Target, a thioredoxin family protein from Euryarchaeota: MAIKVINFYQEGCMGCEEQAPILHEVEQNLGITIEEIDAVKNPHYIKEYNLRVTPTTLVIEDDRVRERMEGLVHREDLETAIRRHLPRPLPG

Starting design, a 93-residue minibinder: SDEDEDLEELEEMLRRFQDALEDLDEDNIPEKHREKYYEAVRRLRERLRRLRRGGRDEDEIEDLFFIINFYYNEVREMKRHGGRLAYLLLRRR

A model of the two together, with the target as the first chain:
């Protein structure tokens, strides 16, 4: 079963600007795709996931939130959280 | 009616968000980011005006409630913590 990683952002959010390049680096290092969704333009997600701040990064498996990271997350922490839910560590 | 009370509550919430945003200074938020939040206020005010004319979209009322509250909470946190990176790091735990 595949996991889904979603980063919720909004325009004007300072932490979101800092988070974006980190997301791209993690995508490359882990070989995954991180969806980036504007929370304000998709408010049903604010309700569904009880979003309180941007950026917020969720790891979702089987429609359940396995990791919830609110605020700016540094590369190593984000990679560690995602790796917990990958089938096995990537080589390298 | 209940919808009129909801609209009045939303307008009050939007006013509070706008007031809180205007209370921020350069140490709280850089000007370019503040301008984006002012643009959000204008867009939200227009959505409220449309609701007042049509007045029957309960999903839109609920959406605006979550959106405005979300913005207000963010602005309040910016004021409380300023723009310090420590605030962002403390929140991600």
């Amino acid at each position: 079963m595949a996991i889904k990683v979603i980063n919720f952002y909004q325009e004007g959010c300072m932490g979101c600007e800092e988070q974006a390049p980190i997301l791209h680096e993690v995508e490359q290092n882990l070989g995954i795709t991180i969806e980036e969704i504007d929370a304000v333009k998709n408010p049903h997600y604010i309700k569904e996931y009880n979003l309180r701040v941007t950026p917020t990064t969720l790891v979702i498996e089987d429609d359940r939130v396995r990791e919830r990271m609110e605020g700016l997350v540094h590369r190593e922490d984000l990679e560690t959280a995602i790796r917990r839910h990958l089938p096995r560590p990537l080589p390298g | 009616s209940d919808e009129d009370e909801d609209l009045e509550e939303l307008e009050e919430m939007l006013r509070r968000f706008q007031d809180a945003l205007e209370d921020l200074d350069e140490d709280n938020i850089p000007e370019k980011h503040r301008e984006k939040y002012y643009e959000a206020v204008r867009r939200l005010r227009e959505r409220l005006r449309r609701l007042r004319r049509g007045g029957r979209d309960e999903d839109e009322i609920e959406d605006l409630f979550f959106i405005i509250n979300f913005y207000y909470n963010e602005v309040r946190e910016m004021k409380r913590h300023g723009g310090r990176l420590a605030y962002l790091l403390l929140r991600r735990r």

The site on the target takes in the stretch from Q10 to M14 with nearby E17, a patch formed by V40, P43, I46 and K47, and the loop from L51 to T54. The starting binder meets the first with its second helix and the preceding loop, and the other two with its third helix.

All structures and effects on binding here are computed, reflecting a model's judgement of the interface rather than any measurement. Each round makes swaps in the binder and is compared with the parent sequence, the best design up to that point.

## Round 1

What does I67S/L89G/R91V do to the starting design?

Prediction: A large loss, with no reliable placement on the target. Binder I67 rests against target P43 in the parent, while loop residues L89 and R91 make little contact. Serine gives up that nonpolar surface, a plausible cause, though the three swaps cannot be separated. The parent stays.

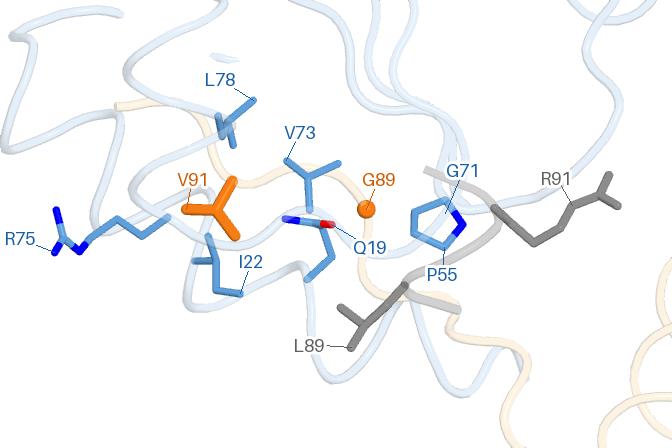
R91V and L89G laid onto the earlier pose near target P55, V73 and R75, with old side chains gray, new ones orange and target residues blue. In every panel, a dashed line is a polar contact in that particular model; some don't hold up in repeat predictions, and the text doesn't count them.

## Round 2

How does I67M fare?

Prediction: It underperforms in silico, and its position becomes uncertain. Methionine is nonpolar too, but longer and more flexible than isoleucine. The contact with target P43 may depend on a compact, branched shape, so I67 is kept.

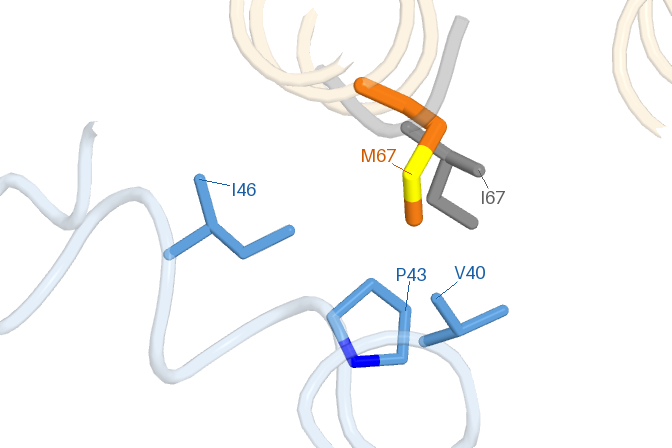
I67M beside target V40, P43 and I46.

## Round 3

What follows from K36N, in the binder's second helix?

Prediction: The modelled interface deteriorates, and K36 stays. Lysine and asparagine both lie against target G12, and the variant even adds a salt bridge from binder K32 to target E17. The contacts do not explain this loss.

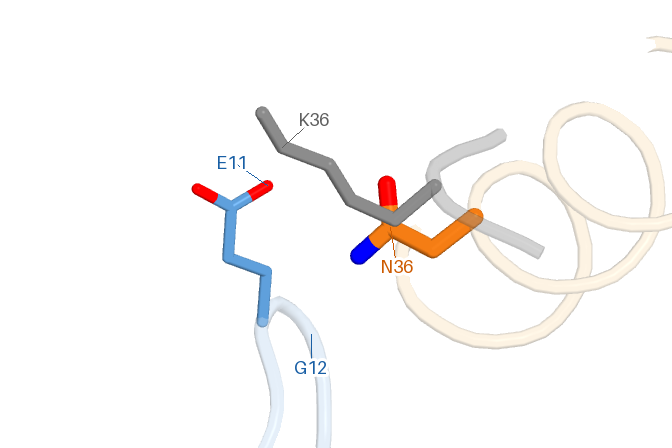
K36N next to target E11 and G12.

## Round 4

How does the model judge E62D/I67F/R91I?

Prediction: The variant is far less likely to bind, by the model, and finds no convincing pose. The parent's E62 forms a salt bridge with target K47, which the shorter aspartate may struggle to reach. Phenylalanine might also crowd target P43, while binder R91 only grazes target E70. No one swap can be blamed, and none is kept.

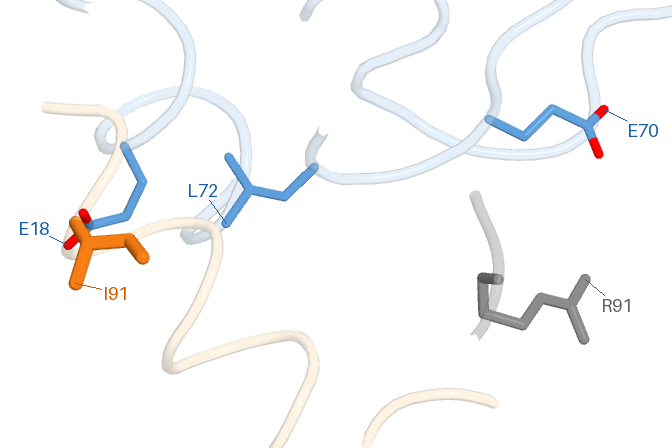
R91I laid onto the earlier pose, near target E18, E70 and L72.

## Round 5

What is the effect of Y71F?

Prediction: Negative, with the modelled pose now in doubt. Binder Y71 leans on target V40, and phenylalanine keeps the ring while dropping only the hydroxyl. That polar tip seems to matter, although it shows no hydrogen bond to the target in the parent. Y71 remains.

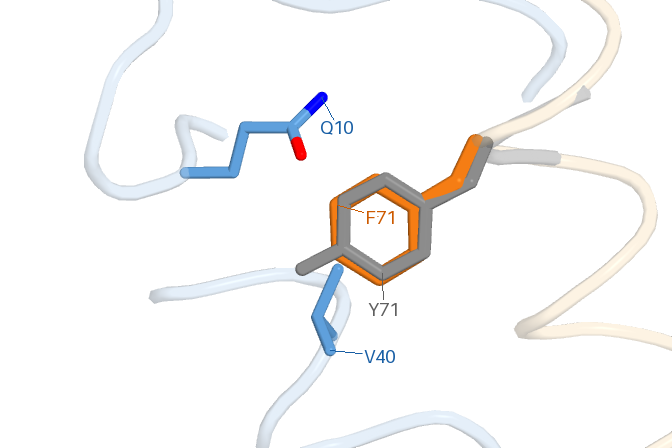
Y71F laid onto the earlier pose, with target Q10 and V40.

## Round 6

Where does D63N/E74D/R92D leave the design?

Prediction: It underperforms in silico and cannot be placed with confidence. In the parent, D63 touches target P43, E74 hydrogen-bonds to target Q10 and T54, and R92 pairs with target D77. Reversing that last charge could bring repulsion, but the other two swaps may contribute. All three are dropped.

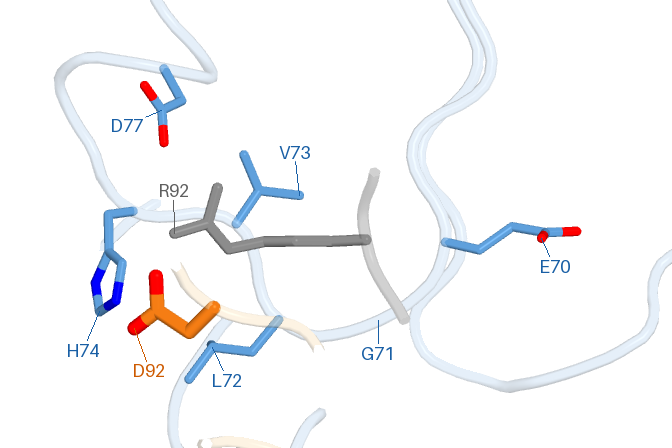
R92D laid onto the earlier pose, near target V73, H74 and D77.

## Round 7

What happens with H33N?

Prediction: A large gain. Binder H33 hydrogen-bonds to the backbone of target G12 and lies against target M14 and E17. Asparagine keeps the backbone bond and the M14 contact, settles against G12 and hydrogen-bonds to E17. Binder I67 also picks up target V40.

A small amide appears to suit this spot, reaching two polar partners with less bulk than a ring. H33N enters the parent sequence.

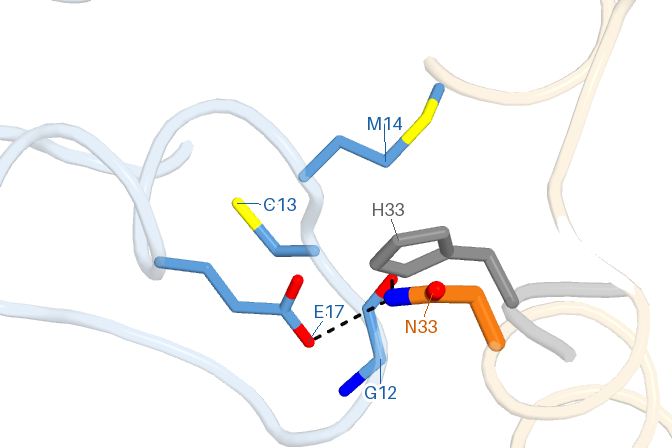
H33N among target G12, C13, M14 and E17.

## Round 8

What does R93H do at the binder's C-terminus?

Prediction: The modelled interface is essentially unchanged. Neither arginine nor histidine holds a lasting contact with the target, which probably explains the indifference. The parent keeps R93.

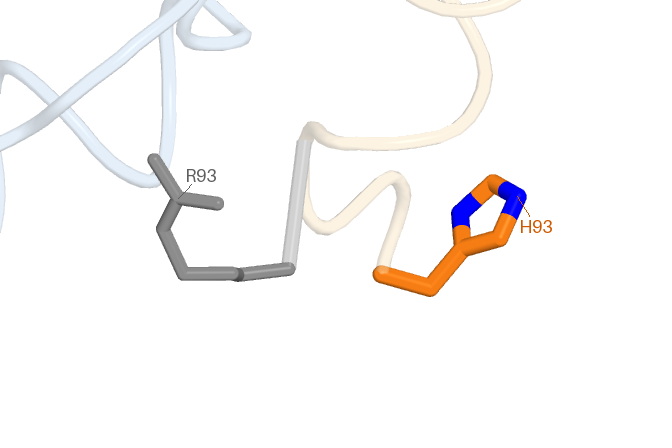
R93H with the old binder laid onto the new pose and no target residue close enough to draw.

## Round 9

How does N33L compare with its parent?

Prediction: The modelled interface deteriorates sharply. Leucine is close to asparagine in size, but its side chain cannot hydrogen-bond to target G12 or E17, and it keeps no stable contact. The binder shifts, its P30 leaving target M14 and its Y37 leaving target G12. A new bond from binder K36 to target Q10 evidently does not compensate. Polarity seems essential at this position, and N33 stays.

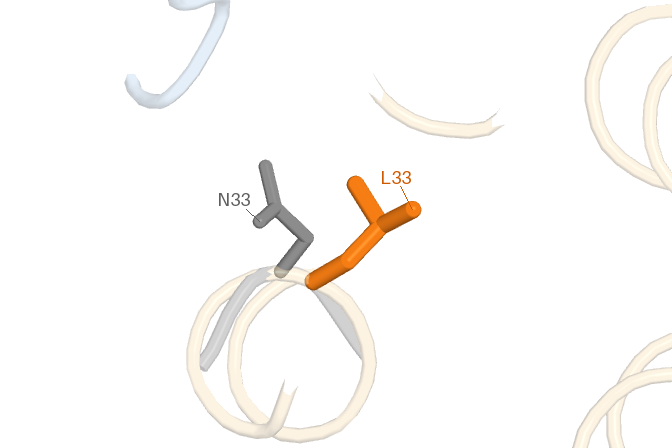
N33L with the old binder laid onto the new pose and no target residue within drawing range.

## Round 10

What comes of Y37M?

Prediction: The effect is strongly negative. Binder Y37 covers target G12, whereas methionine makes no consistent contact. Binder K36 and F70 gain contacts with target E11 and Q10 respectively, but binder E74 loses its hydrogen bond to Q10. Glycine leaves the backbone exposed, and a flat ring may lie on it better than a flexible chain. Y37 is retained.

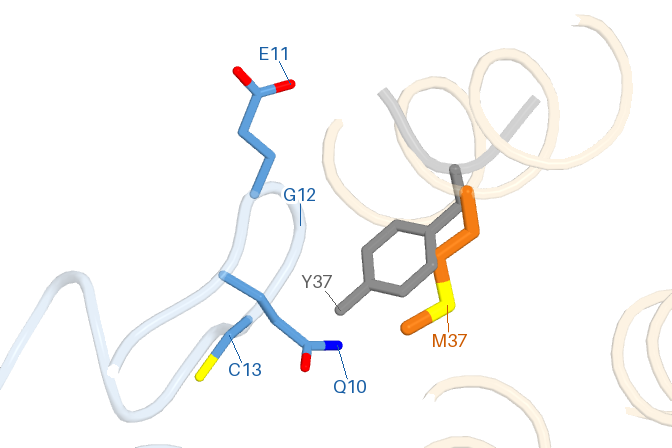
Y37M facing target Q10, E11, G12 and C13.

## Round 11

How does Q18E/N33H/M78Y perform?

Prediction: It underperforms in silico by a wide margin. Histidine at binder position 33 contacts target M14 and hydrogen-bonds to target E17, but lacks asparagine's bond to the target G12 backbone. The new Y78 reaches target M14, and binder position 18 stays off the interface. Since this undoes round 7, N33H is the likeliest cause. The parent stands.

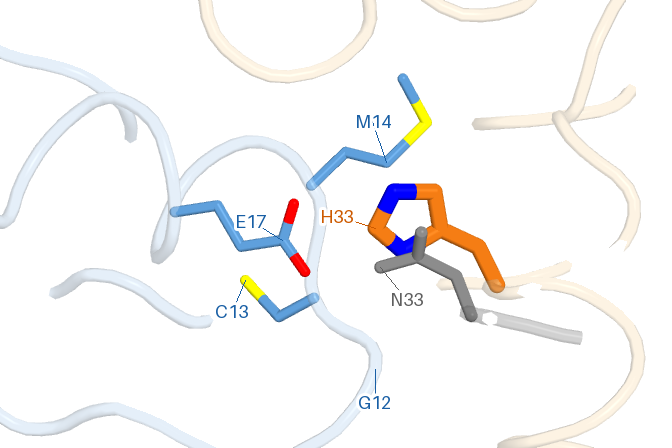
N33H beside target G12, C13, M14 and E17.

## Round 12

What does R84E/L88N/R93K change in the binder's tail?

Prediction: The variant is less likely to bind, by the model. Binder R84 and L88 both touch target M14 in the parent, and their replacements do not. Binder F66 also loses target I46, while position 93 remains free. Less nonpolar cover for M14 may explain the loss, and the swaps are set aside.

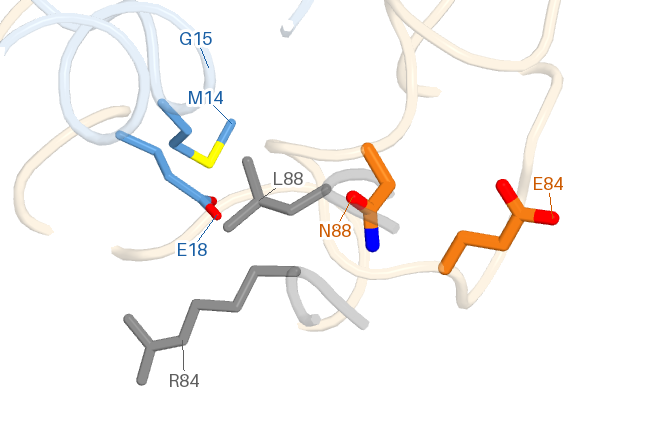
L88N and R84E near target M14, G15 and E18.

## Round 13

What is the verdict on F70Y?

Prediction: A large loss, leaving no dependable pose. Binder F70 sits among target V40, I46, L51, R52, V53 and T54, a mostly nonpolar hollow. An added hydroxyl probably lacks either room or a hydrogen-bonding partner there. The parent keeps F70.

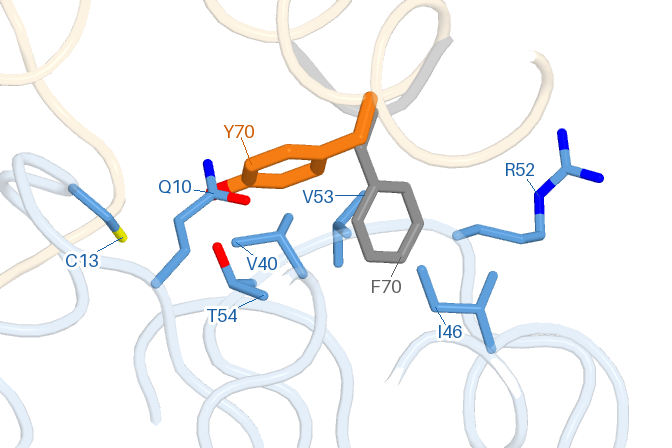
F70Y laid onto the earlier pose, amid target V40, I46, R52, V53 and T54.

## Round 14

How does I67H/E74I/M78F turn out?

Prediction: The modelled interface deteriorates severely, and the binder's placement is unreliable. Histidine puts a polar ring where I67 meets target V40 and P43, and isoleucine cannot make E74's hydrogen bond to target Q10. Binder M78 has no regular contact to lose. Either mismatch could be responsible, and nothing carries forward.

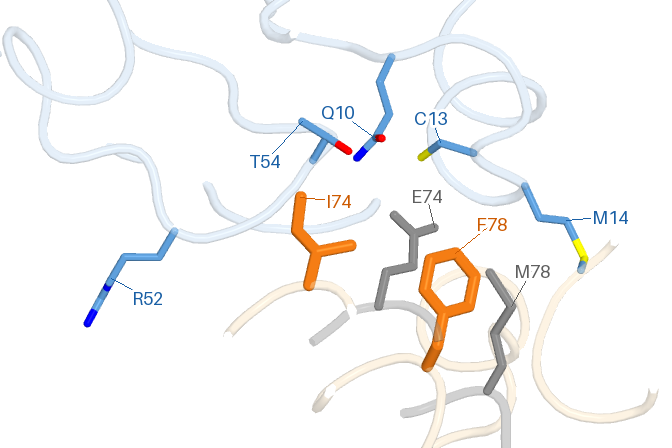
E74I and M78F near target Q10, M14, R52 and T54.

## Round 15

What does the model make of Y37T?

Prediction: The variant is much less likely to bind, by the model. Threonine only brushes target G12, which tyrosine covers. As with methionine, binder F70 gains target Q10 while binder E74 loses its hydrogen bond there. Both results suggest that a ring helps organize this corner, so Y37 stays.

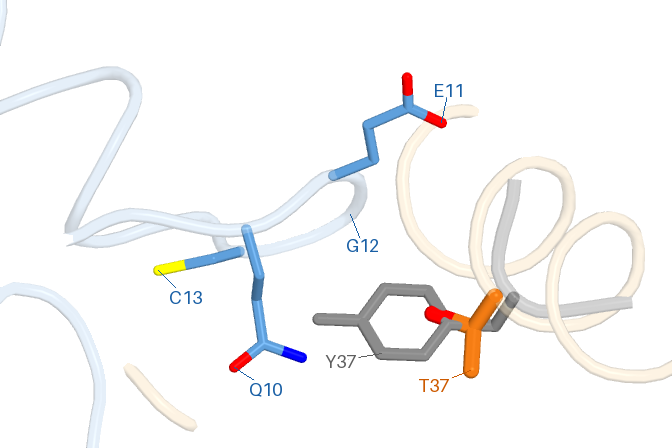
Y37T opposite target Q10, E11, G12 and C13.

## Round 16

What results from F66E, in the third helix?

Prediction: The modelled interface improves. Binder F66 presses on target I46 and K47, while glutamate hardly reaches either, so the contacts alone do not explain the gain. A negative charge near target K47 may be favorable, though no new salt bridge appears. F66E joins the parent sequence.

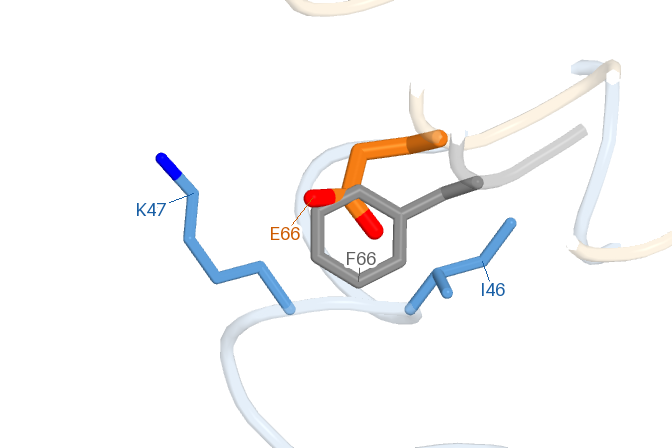
F66E alongside target I46 and K47.

## Round 17

How does I29L/F70L/E74N measure up?

Prediction: It outperforms the parent in silico, in a shifted pose. Binder L70 gives up phenylalanine's contact with target V40 but keeps target I46 and L51 through T54. Where E74 bonds only to target Q10, N74 hydrogen-bonds to Q10 and to both the side chain and backbone of target T54, and also touches target V53. Binder L29 only skims target G12 and M14, whereas I29 rests on M14.

Binder E66 now lies against target I46 and K47, and binder Y71 reaches target Q10. The richer polar network is a plausible source of the gain, but no swap is tested alone. All three carry forward.

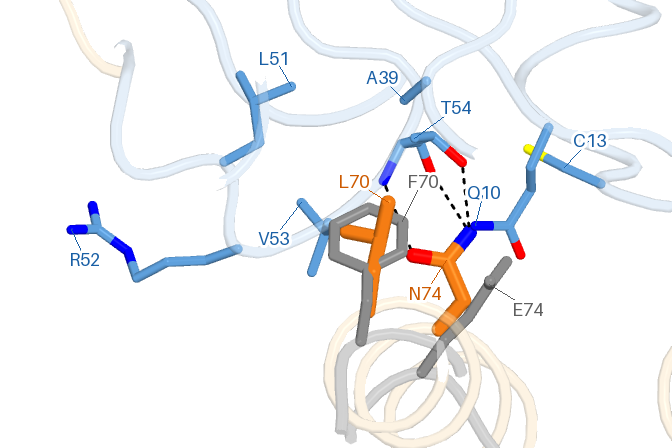
F70L and E74N with target Q10, L51, R52, V53 and T54.

## Round 18

What does G54E do in a binder loop?

Prediction: No appreciable gain or loss. Neither glycine nor glutamate engages the target, so the added charge presumably faces solvent. The parent is unchanged.

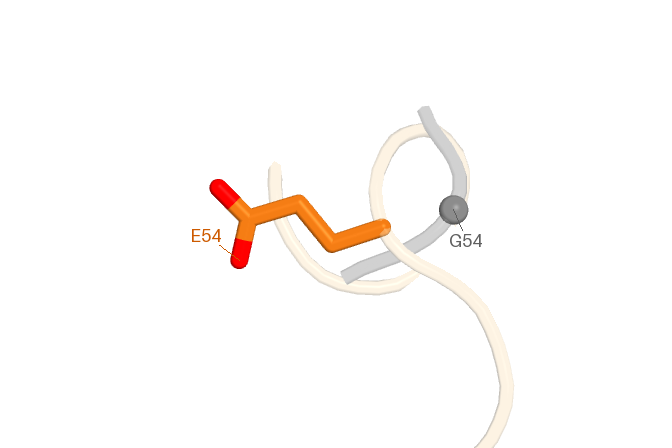
G54E, with no target residue near enough to be drawn.

## Round 19

Where does Y37H land?

Prediction: About level with the parent in silico. Binder Y37 by now hydrogen-bonds to target Q10 and touches target G12 and C13. Histidine keeps only G12, and binder N74 also loses Q10, yet this costs little. A ring over G12 may be what counts, although methionine and threonine were tested in an earlier parent. Y37 stays.

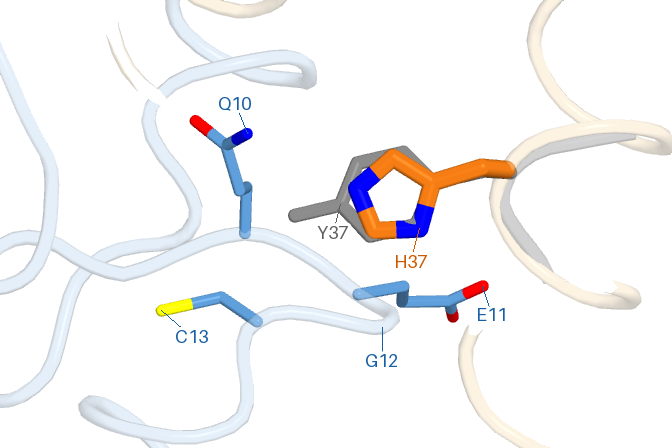
Y37H by target Q10, E11, G12 and C13.

## What the target asks of a binder

The best design comes from round 17 and carries I29L/H33N/F66E/F70L/E74N. It far outperforms the start in silico, and its interface is modelled with confidence.

Final sequence: SDEDEDLEELEEMLRRFQDALEDLDEDNLPEKNREKYYEAVRRLRERLRRLRRGGRDEDEIEDLFEIINLYYNNVREMKRHGGRLAYLLLRRR

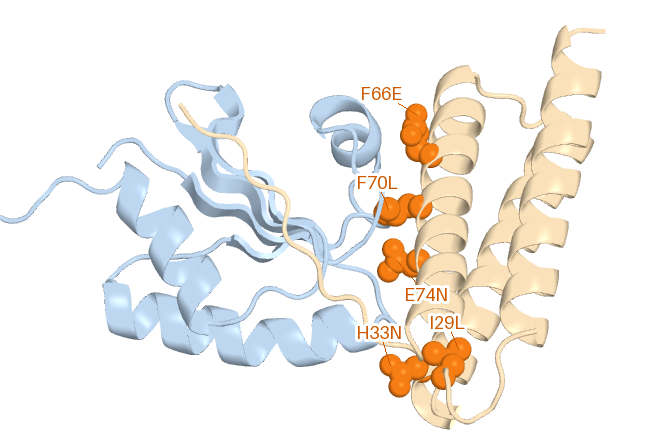
The final complex, with the target pale blue, the binder pale orange and side chains that differ from the start as orange spheres.

Around target G12, M14 and E17, the predictions favor a small hydrogen-bonding amide at binder position 33, lysine over asparagine at 36 and an aromatic ring at 37. Along target V40, P43, I46 and K47, they favor isoleucine at binder position 67, tyrosine at 71 and glutamate at 66, with binder E62 supplying the salt bridge to K47.

The hollow beside target L51 to T54 takes a nonpolar side chain at binder position 70. In the best design this is leucine, introduced together with the N74 that links target Q10 and T54, while binder N73 bonds to the backbone of target R52.

The predictions argue against leucine or histidine at binder position 33, methionine or threonine at 37, methionine at 67, a hydroxyl added at 70 or removed at 71, and probably polar swaps that pull the tail off target M14. Binder positions 54 and 93, which make no lasting contact, show little predicted effect when swapped alone.